The target is a helix-turn-helix transcriptional regulator from Thalassomonas.

Target sequence: MSSAEQLLQFNESIRAEPLLPFTITPVKPVETLTAKELFFIHQLDKITAEHHHDLLFNSSVAAKLLATSQRQLHRKLTQLFQKNFTQYLGQYRLARALPLLKTGLQIVLICDMVGFSSPSYFAKCFKKTYGITPKQFQQGKR

Starting nanobody, numbered sequentially along the chain: QVQLQESGGGLVQPGGSLRLSCAASGTNSRLNDAGWYRQAPGKERELVASIYPGDIIWYAESVEGRFTISRDNVKNTLYLQMNSLKPEDTAMYYCRDFDYDSWGQGTQVTVSS

Modelled complex:
């Protein structure tokens, strides 16, 4: 399927059914995004969902999967999220850890499942982002 | 860009109540992951209450049972209901959006006899 056919199919799908919420929210309200911007955000979310567990997933791999250059990928990430790829992926991995933490799984296992190389670094990044440790989050109530 | 504005602070007697509000405005103002911090004179800023996706809530031990965090997704506003206030709750209170690491200017809460 060509890139033009993929964009057309995507545009038709968003008119029929609204997209599910993105894991990483763009800086602009969704209703102000163009069809091309929405397509990019959706494709980025899709490949990141598929690959975030892989420690070798990086901007070079992501650019190839998106059929774009690393330079163009960086430009779009800055424009849409005010993040570089490392920041986007790190925040994605932390966000995916939230539902896993509520299952009661061991923190070391969750760290590995979401693609962090060490539990101590995971805990540090998690606390920096969410204000509490992963352990404290597990103890939080609904 | 997200802008946050706190309100609802003031002077109150011990045992009293205050309700703090944090209104989010700007391009993407949802407060999906957010919290209330406070900074007392001479102390470091500390997180006292936070809310996360799925309405998961966390409270610092010093405020649990007395403070209630909530949000209104229609108004894009975060609240902190503070009951049974004590002199040690005296601090500047700040709202933070975790997604964009955005802070408000703060609102002063003073609890004095």
């Amino acid at each position: 399927m060509s890139s033009a056919e993929q964009l057309l199919q995507f545009n038709e799908s968003i008119r029929a059914e609204p997209l599910l919420p993105f894991t990483i929210t763009p800086v602009k309200p969704v209703e102000t995004l163009t069809a091309k911007e929405l397509f990019f955000i959706h494709q980025l979310d899709k490949i990141t969902a598929e690959h975030h567990h892989d420690l070798l997933f990086n901007s070079s791999v992501a650019a190839k999967l998106l059929a774009t250059s690393q330079r163009q990928l960086h430009r779009k990430l800055t424009q849409l999220f005010q993040k570089n790829f490392t920041q986007y992926l790190g925040q994605y991995r932390l966000a995916r850890a939230l539902p896993l933490l509520k299952t009661g799984l061991q923190i070391v296992l969750i760290c590995d499942m979401v693609g962090f190389s060490s539990p101590s670094y995971f805990a540090k990044c998690f606390k920096k982002t969410y204000g509490i440790t992963p352990k404290q989050f597990q103890q939080g109530k609904r | 860009q997200v802008q946050l504005q706190e309100s609802g602070g003031g002077l109150v007697q011990p045992g009293g109540s205050l309700r703090l509000s944090c209104a989010a405005s700007g391009t993407n103002s949802r407060l999906n992951d957010a919290g209330w911090y406070r900074q007392a004179p001479g102390k470091e800023r500390e997180l006292v209450a936070s809310i996360y996706p799925g309405d998961i809530i966390w409270y610092a031990e010093s405020v649990e049972g007395r403070f209630t965090i909530s949000r209104d997704n229609v108004k894009n506003t975060l609240y902190l209901q503070m009951n049974s206030l004590k002199p040690e709750d005296t601090a500047m209170y700040y709202c933070r959006d975790f997604d964009y690491d955005s802070w408000g200017q703060g609102t002063q809460v003073t609890v004095s006899s």

All structures and binding effects here are model predictions, and experiments might show something different.

The first candidate pairs P53T in CDR2 with F98W in CDR3, and the model says it greatly weakens the interface. In the parent, the best design so far, P53 rests against target L98 and F98 against target Y130. The candidate has no reliable docked position, so its contacts cannot be read and neither mutation can be singled out.

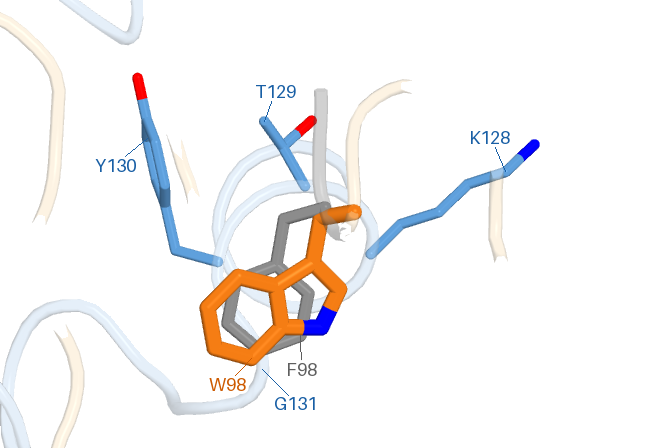
F98W beside target K128, T129, Y130 and G131, with the old side chain gray, the new one orange and target residues blue. Throughout, dashed lines are the polar contacts of just the one model drawn; the text follows the consensus of the predictions, so the two can differ.

The variant with Y52V and F98W is predicted to bind far worse and is dropped. In CDR2, the parent's Y52 hydrogen-bonds to the backbone of target Y130 and lies against target Y130, I132 and F137. Valine lacks both the hydroxyl and the reach for that role. However, the model again cannot place the binder, and the shared F98W could be responsible.

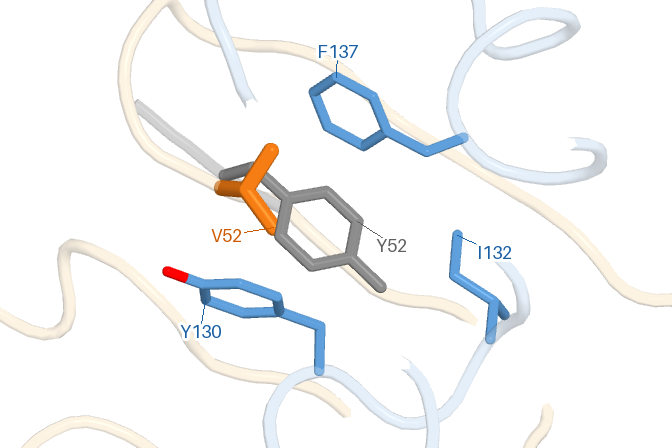
Y52V laid onto the earlier design's pose, near target Y130, I132 and F137.

Carrying F98Y alone, the binder underperforms the parent in predicted binding. The new ring still meets target Y130, but D33 in CDR1 loses its contact with that residue. The added hydroxyl gains no hydrogen bond to the target, which suggests that this site has little use for a polar tip.

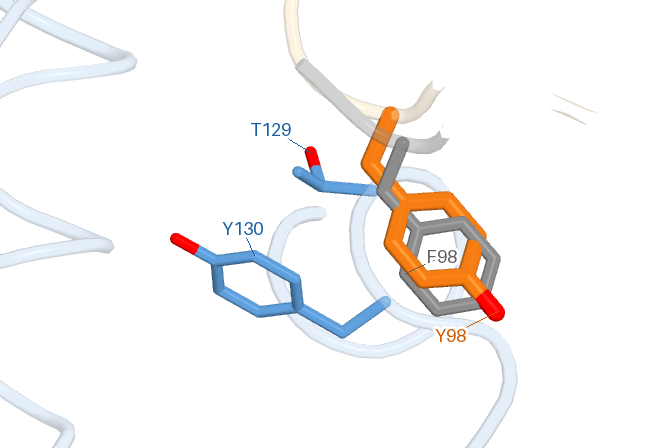
F98Y next to target T129 and Y130.

Combining Y52R with D99H in CDR3 weakens the modelled interface severely. The parent's D99 only grazes target K83 and Q91, whereas Y52 is well engaged. A charged arginine may suit the hydrophobic surface of target I132 and F137 poorly, but without a dependable pose this remains conjecture.

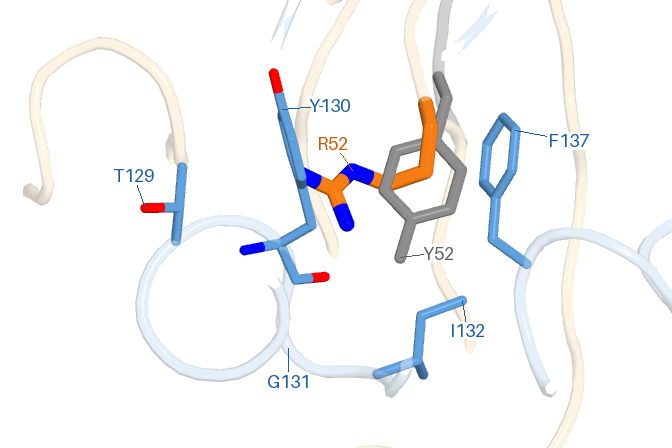
Y52R laid onto the earlier design's pose, near target T129, Y130, G131, I132 and F137.

The variant with N28T in CDR1 and G54F in CDR2 is predicted to bind better and becomes the parent. T28 gives up the asparagine's hydrogen bond to the backbone of target P26 and only brushes target V27. F54 lays a ring against target P99, where glycine offered no side chain. Nearby, binder R30, N32 and I56 gain contacts with target P29, T25 and L98 respectively, while a few others lapse, including the bond from binder Y100 to the backbone of target T25. Either the new ring or a resettled CDR1 could explain the gain.

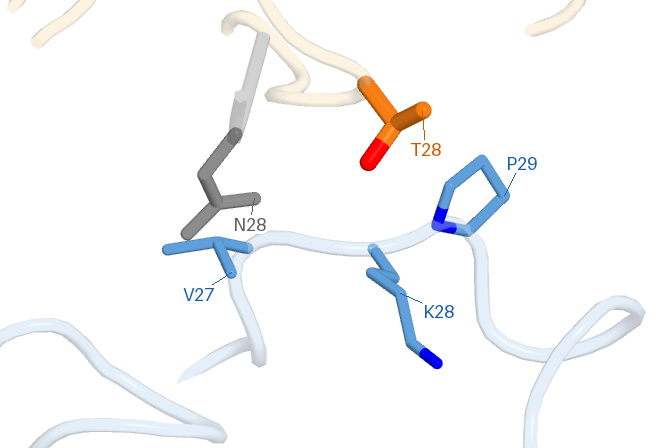
N28T near target V27, K28 and P29, with the old binder laid onto the new pose.

With I57P in CDR2 and F98V, the binder falls far short of the parent in predicted binding. Position 57 goes from marginal contact with target K141 and R142 to nothing lasting. V98 touches target T129 instead of Y130, and framework L47 leaves target G131. Valine may be too short to reach Y130, while proline removes a backbone NH and may distort CDR2.

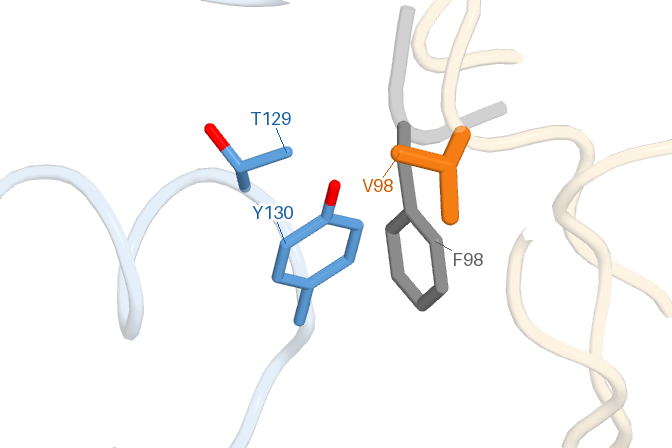
F98V beside target T129 and Y130.

The model says F98M strengthens the interface, and this mutation is carried forward. Methionine keeps the contact with target Y130, so an aromatic ring is not required there. Its long, flexible, nonpolar chain may fit that surface more comfortably. The contacts themselves do not explain the gain, since the only other change is that binder I56 loses target L98.

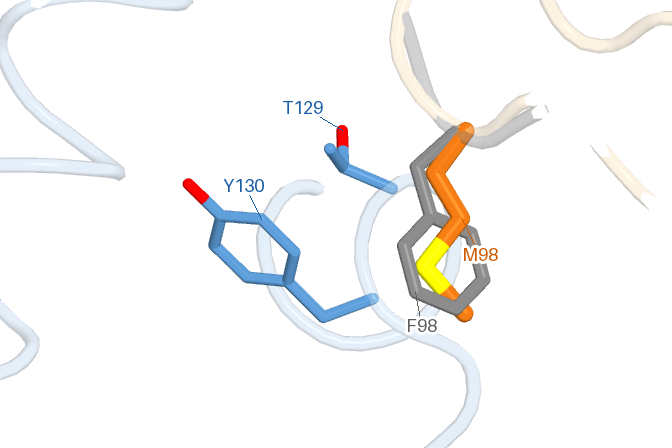
F98M next to target T129 and Y130.

The variant with F54I and M98T is set aside, with far worse predicted binding. I54 retains target P99 but loses the phenylalanine's contact with target R96. T98, like valine before it, meets target T129 instead of Y130, and binder L47 again leaves target G131. The repeated pattern suggests that short, branched side chains suit position 98 poorly, although neither has been tried alone.

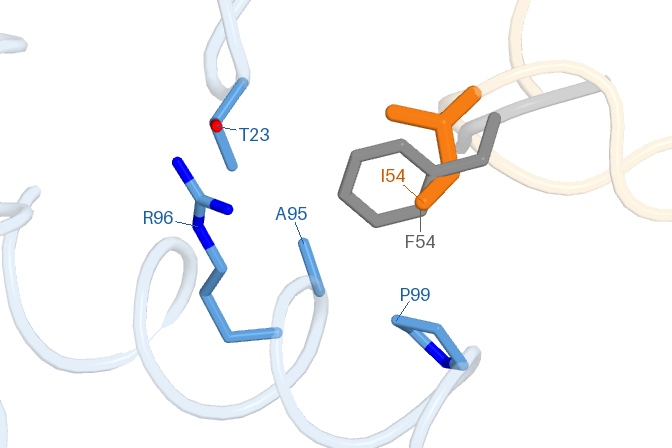
F54I among target T23, A95, R96 and P99.

The binder carrying I57T underperforms the parent in predicted binding. Both residues only skim target K141 and R142, yet binder Y52 loses target I132 and binder P53 loses target Y130. The effect therefore seems indirect, with isoleucine perhaps helping to hold CDR2 in shape.

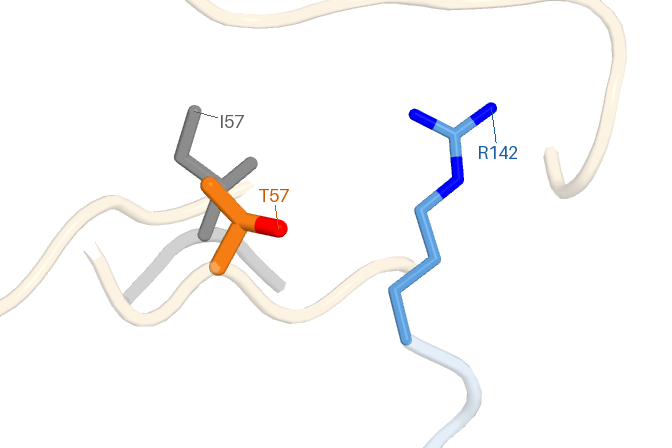
I57T near target R142.

Together, R30V in CDR1 and R96L at the base of CDR3 greatly weaken the modelled interface. In the parent, R30 leans on target P29, and R96 hydrogen-bonds to the backbone of target K128 and T129. Neither replacement keeps a stable contact, and binder Y100 loses its bond to the backbone of target F81. Leucine cannot donate hydrogen bonds to carbonyls as arginine does, making R96L a plausible but unisolated cause.

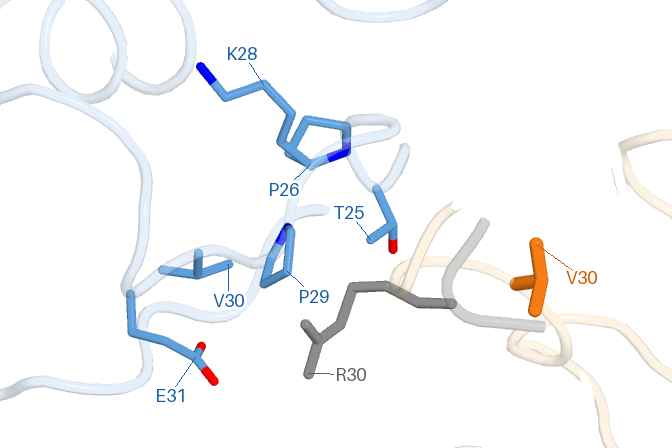
R30V near target T25, P26, K28, P29, V30 and E31.

The variant with F54Q and Y100D in CDR3 is predicted to bind worse and is discarded. Both positions disengage: F54 had covered target R96 and P99, while Y100 had lain against target V27 and K83 and bonded to the backbone of F81. Binder Y52 also loses its hydrogen bond to target Y130. Aspartate is probably too short and polar to replace the tyrosine, though the two mutations cannot be separated.

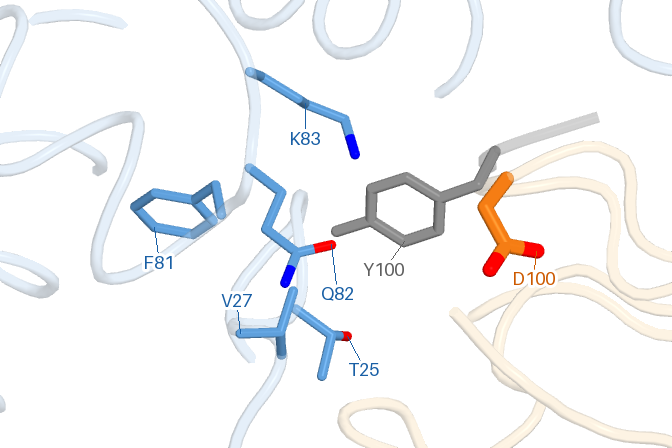
Y100D near target T25, V27, F81, Q82 and K83.

With T28S and D33N, both in CDR1, the binder trails the parent in predicted binding. Position 28 remains peripheral, and N33 settles against target Y130, which aspartate only grazed. Binder W58 gains a bond to the backbone of target Q136, but binder Y52, P53 and R96 lose their links to target I132, Y130 and T129 respectively. Even conservative changes appear able to shift neighbouring loops.

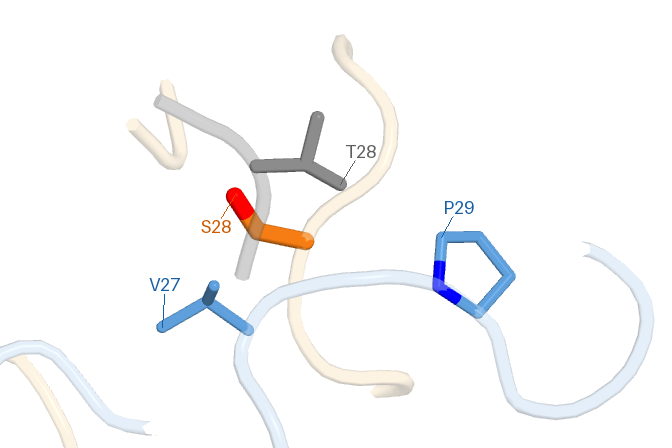
T28S beside target V27 and P29.

The model says that the reversion F54G leaves the interface about as strong as before, and the parent is retained. The ring's contacts with target R96 and P99 disappear, while binder Y100 regains its bond to the backbone of target T25. F54 thus seems dispensable in this background. That points toward N28T as the source of the earlier paired gain, although position 98 has changed since.

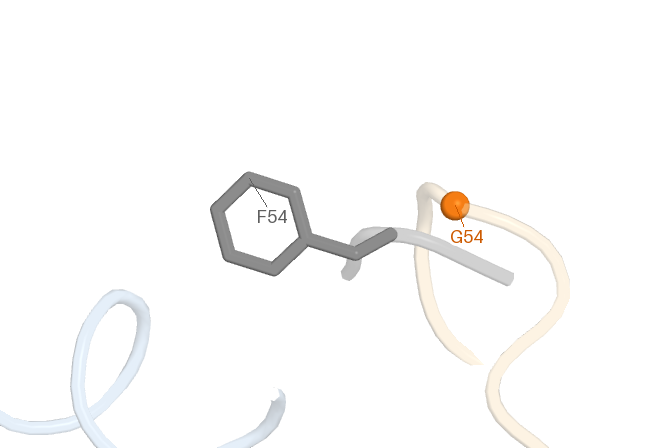
F54G with the old binder laid onto the new pose and no target residue close enough to be drawn.

The variant with P53N and D99Q is predicted to bind better and takes over as the parent. P53 had rested on target A95, L98 and Y130, whereas N53 contacts target T23 and bonds to its backbone. Q99 keeps links to target K83 and Q91, and now also touches I24 and bonds to the backbone of T23 and to both backbone and side chain of T25. Binder T27 gains bonds to the backbone of target V27 and K28. Amides both donate and accept hydrogen bonds, which likely suits this exposed target loop, but the credit belongs to the pair.

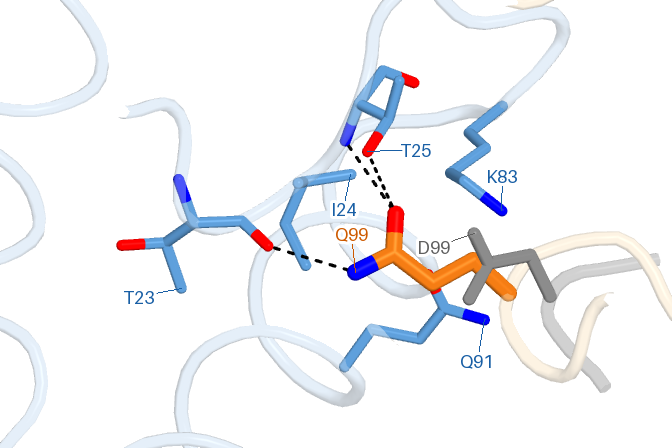
D99Q among target T23, I24, T25, K83 and Q91.

Carrying F54W, the binder roughly matches the parent in predicted binding, so F54 stays. The larger ring adds target A95 to R96 and P99, and binder W58 gains target F137 and G140. Meanwhile, binder T27 loses target V27, and binder Y52 loses its bond to target Y130. As with glycine, side-chain size at position 54 seems to matter little.

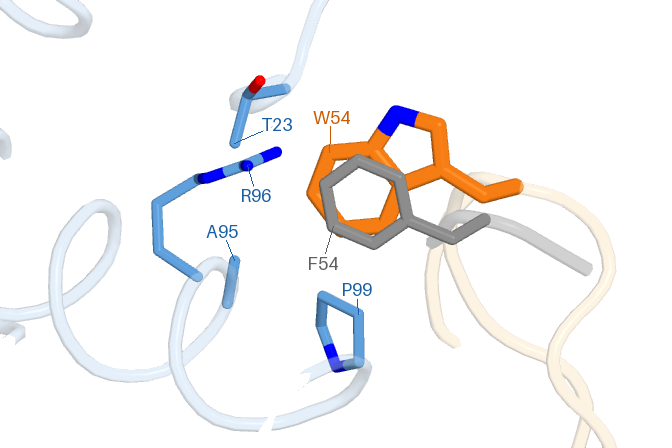
F54W among target T23, A95, R96 and P99.

N53I combined with D55G in CDR2 weakens the modelled interface. I53 still touches target T23, but its side chain cannot hydrogen-bond to that residue's backbone. Position 55 has no lasting target contact in either form. The missing bond is the simplest explanation, though glycine could also loosen the loop.

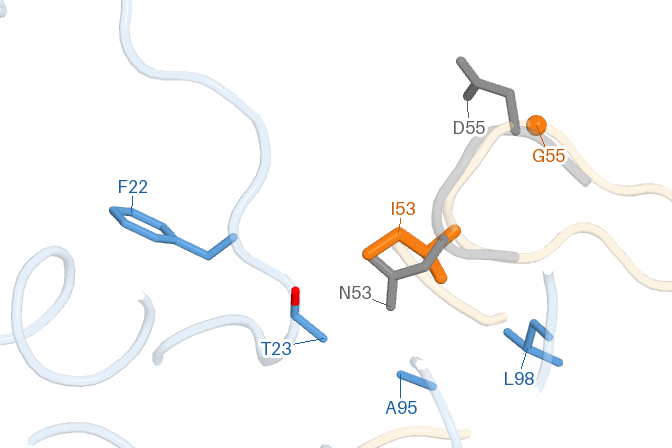
N53I and D55G near target F22, T23, A95 and L98.

The variant with T27P and T28D in CDR1 is predicted to bind far worse and is dropped. T27 had lain against target V27 and bonded to the backbone of V27 and K28. Proline, with neither a hydroxyl nor a backbone NH, only grazes this stretch, while D28 brings a charge against the nonpolar target V27. Binder N32 and Y100 also lose bonds to the backbone of target F22 and F81 respectively, suggesting a wider disturbance.

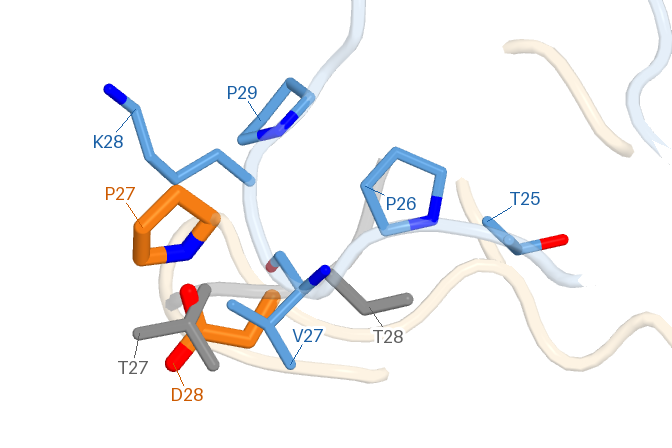
T27P and T28D along target T25, P26, V27, K28 and P29.

The best design overall carries N28T, P53N, G54F, F98M and D99Q. Its modelled interface is confident, and it is predicted to bind far better than the starting nanobody.

Final sequence: QVQLQESGGGLVQPGGSLRLSCAASGTTSRLNDAGWYRQAPGKERELVASIYNFDIIWYAESVEGRFTISRDNVKNTLYLQMNSLKPEDTAMYYCRDMQYDSWGQGTQVTVSS

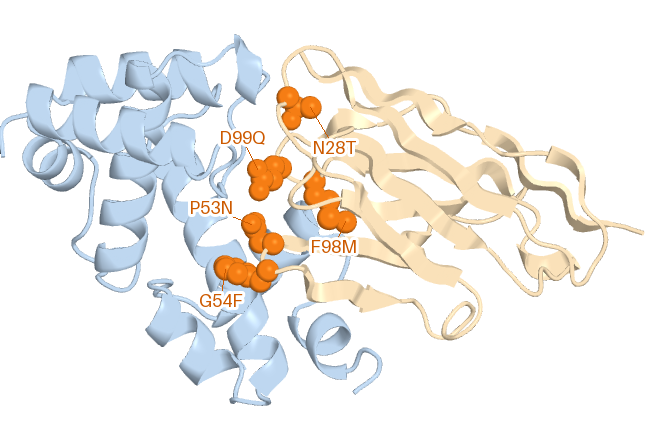
The final complex, with the target pale blue, the binder pale orange and side chains that differ from the start as orange spheres.

The predictions favor a binder that combines nonpolar packing around target Y130 with hydrogen bonds to exposed target backbone. Binder position 98 does best with methionine, long and nonpolar, against Y130. Binder Y52 supplies both a ring and a hydrogen bond there, while I56 and W58 cover the adjoining surface of target L98, P99, I132 and F137. Binder R96 provides donors for the backbone of target K128 and T129.

Along the target loop from F22 to K28, the predictions favor neutral polar residues at binder T27, N32, N53 and Q99, with Y100 bridging target T25 and F81. Threonine at 28 and isoleucine at 57 appear worth keeping despite little direct contact, whereas position 54 tolerates glycine, phenylalanine or tryptophan.

The predictions disfavor tyrosine at 98 and threonine at 57. On the weaker evidence of paired mutations, they also disfavor tryptophan or short, branched residues at 98, proline at 27 or 57, and replacements that remove the hydrogen bonds of binder Y52, N53, R96 or Y100.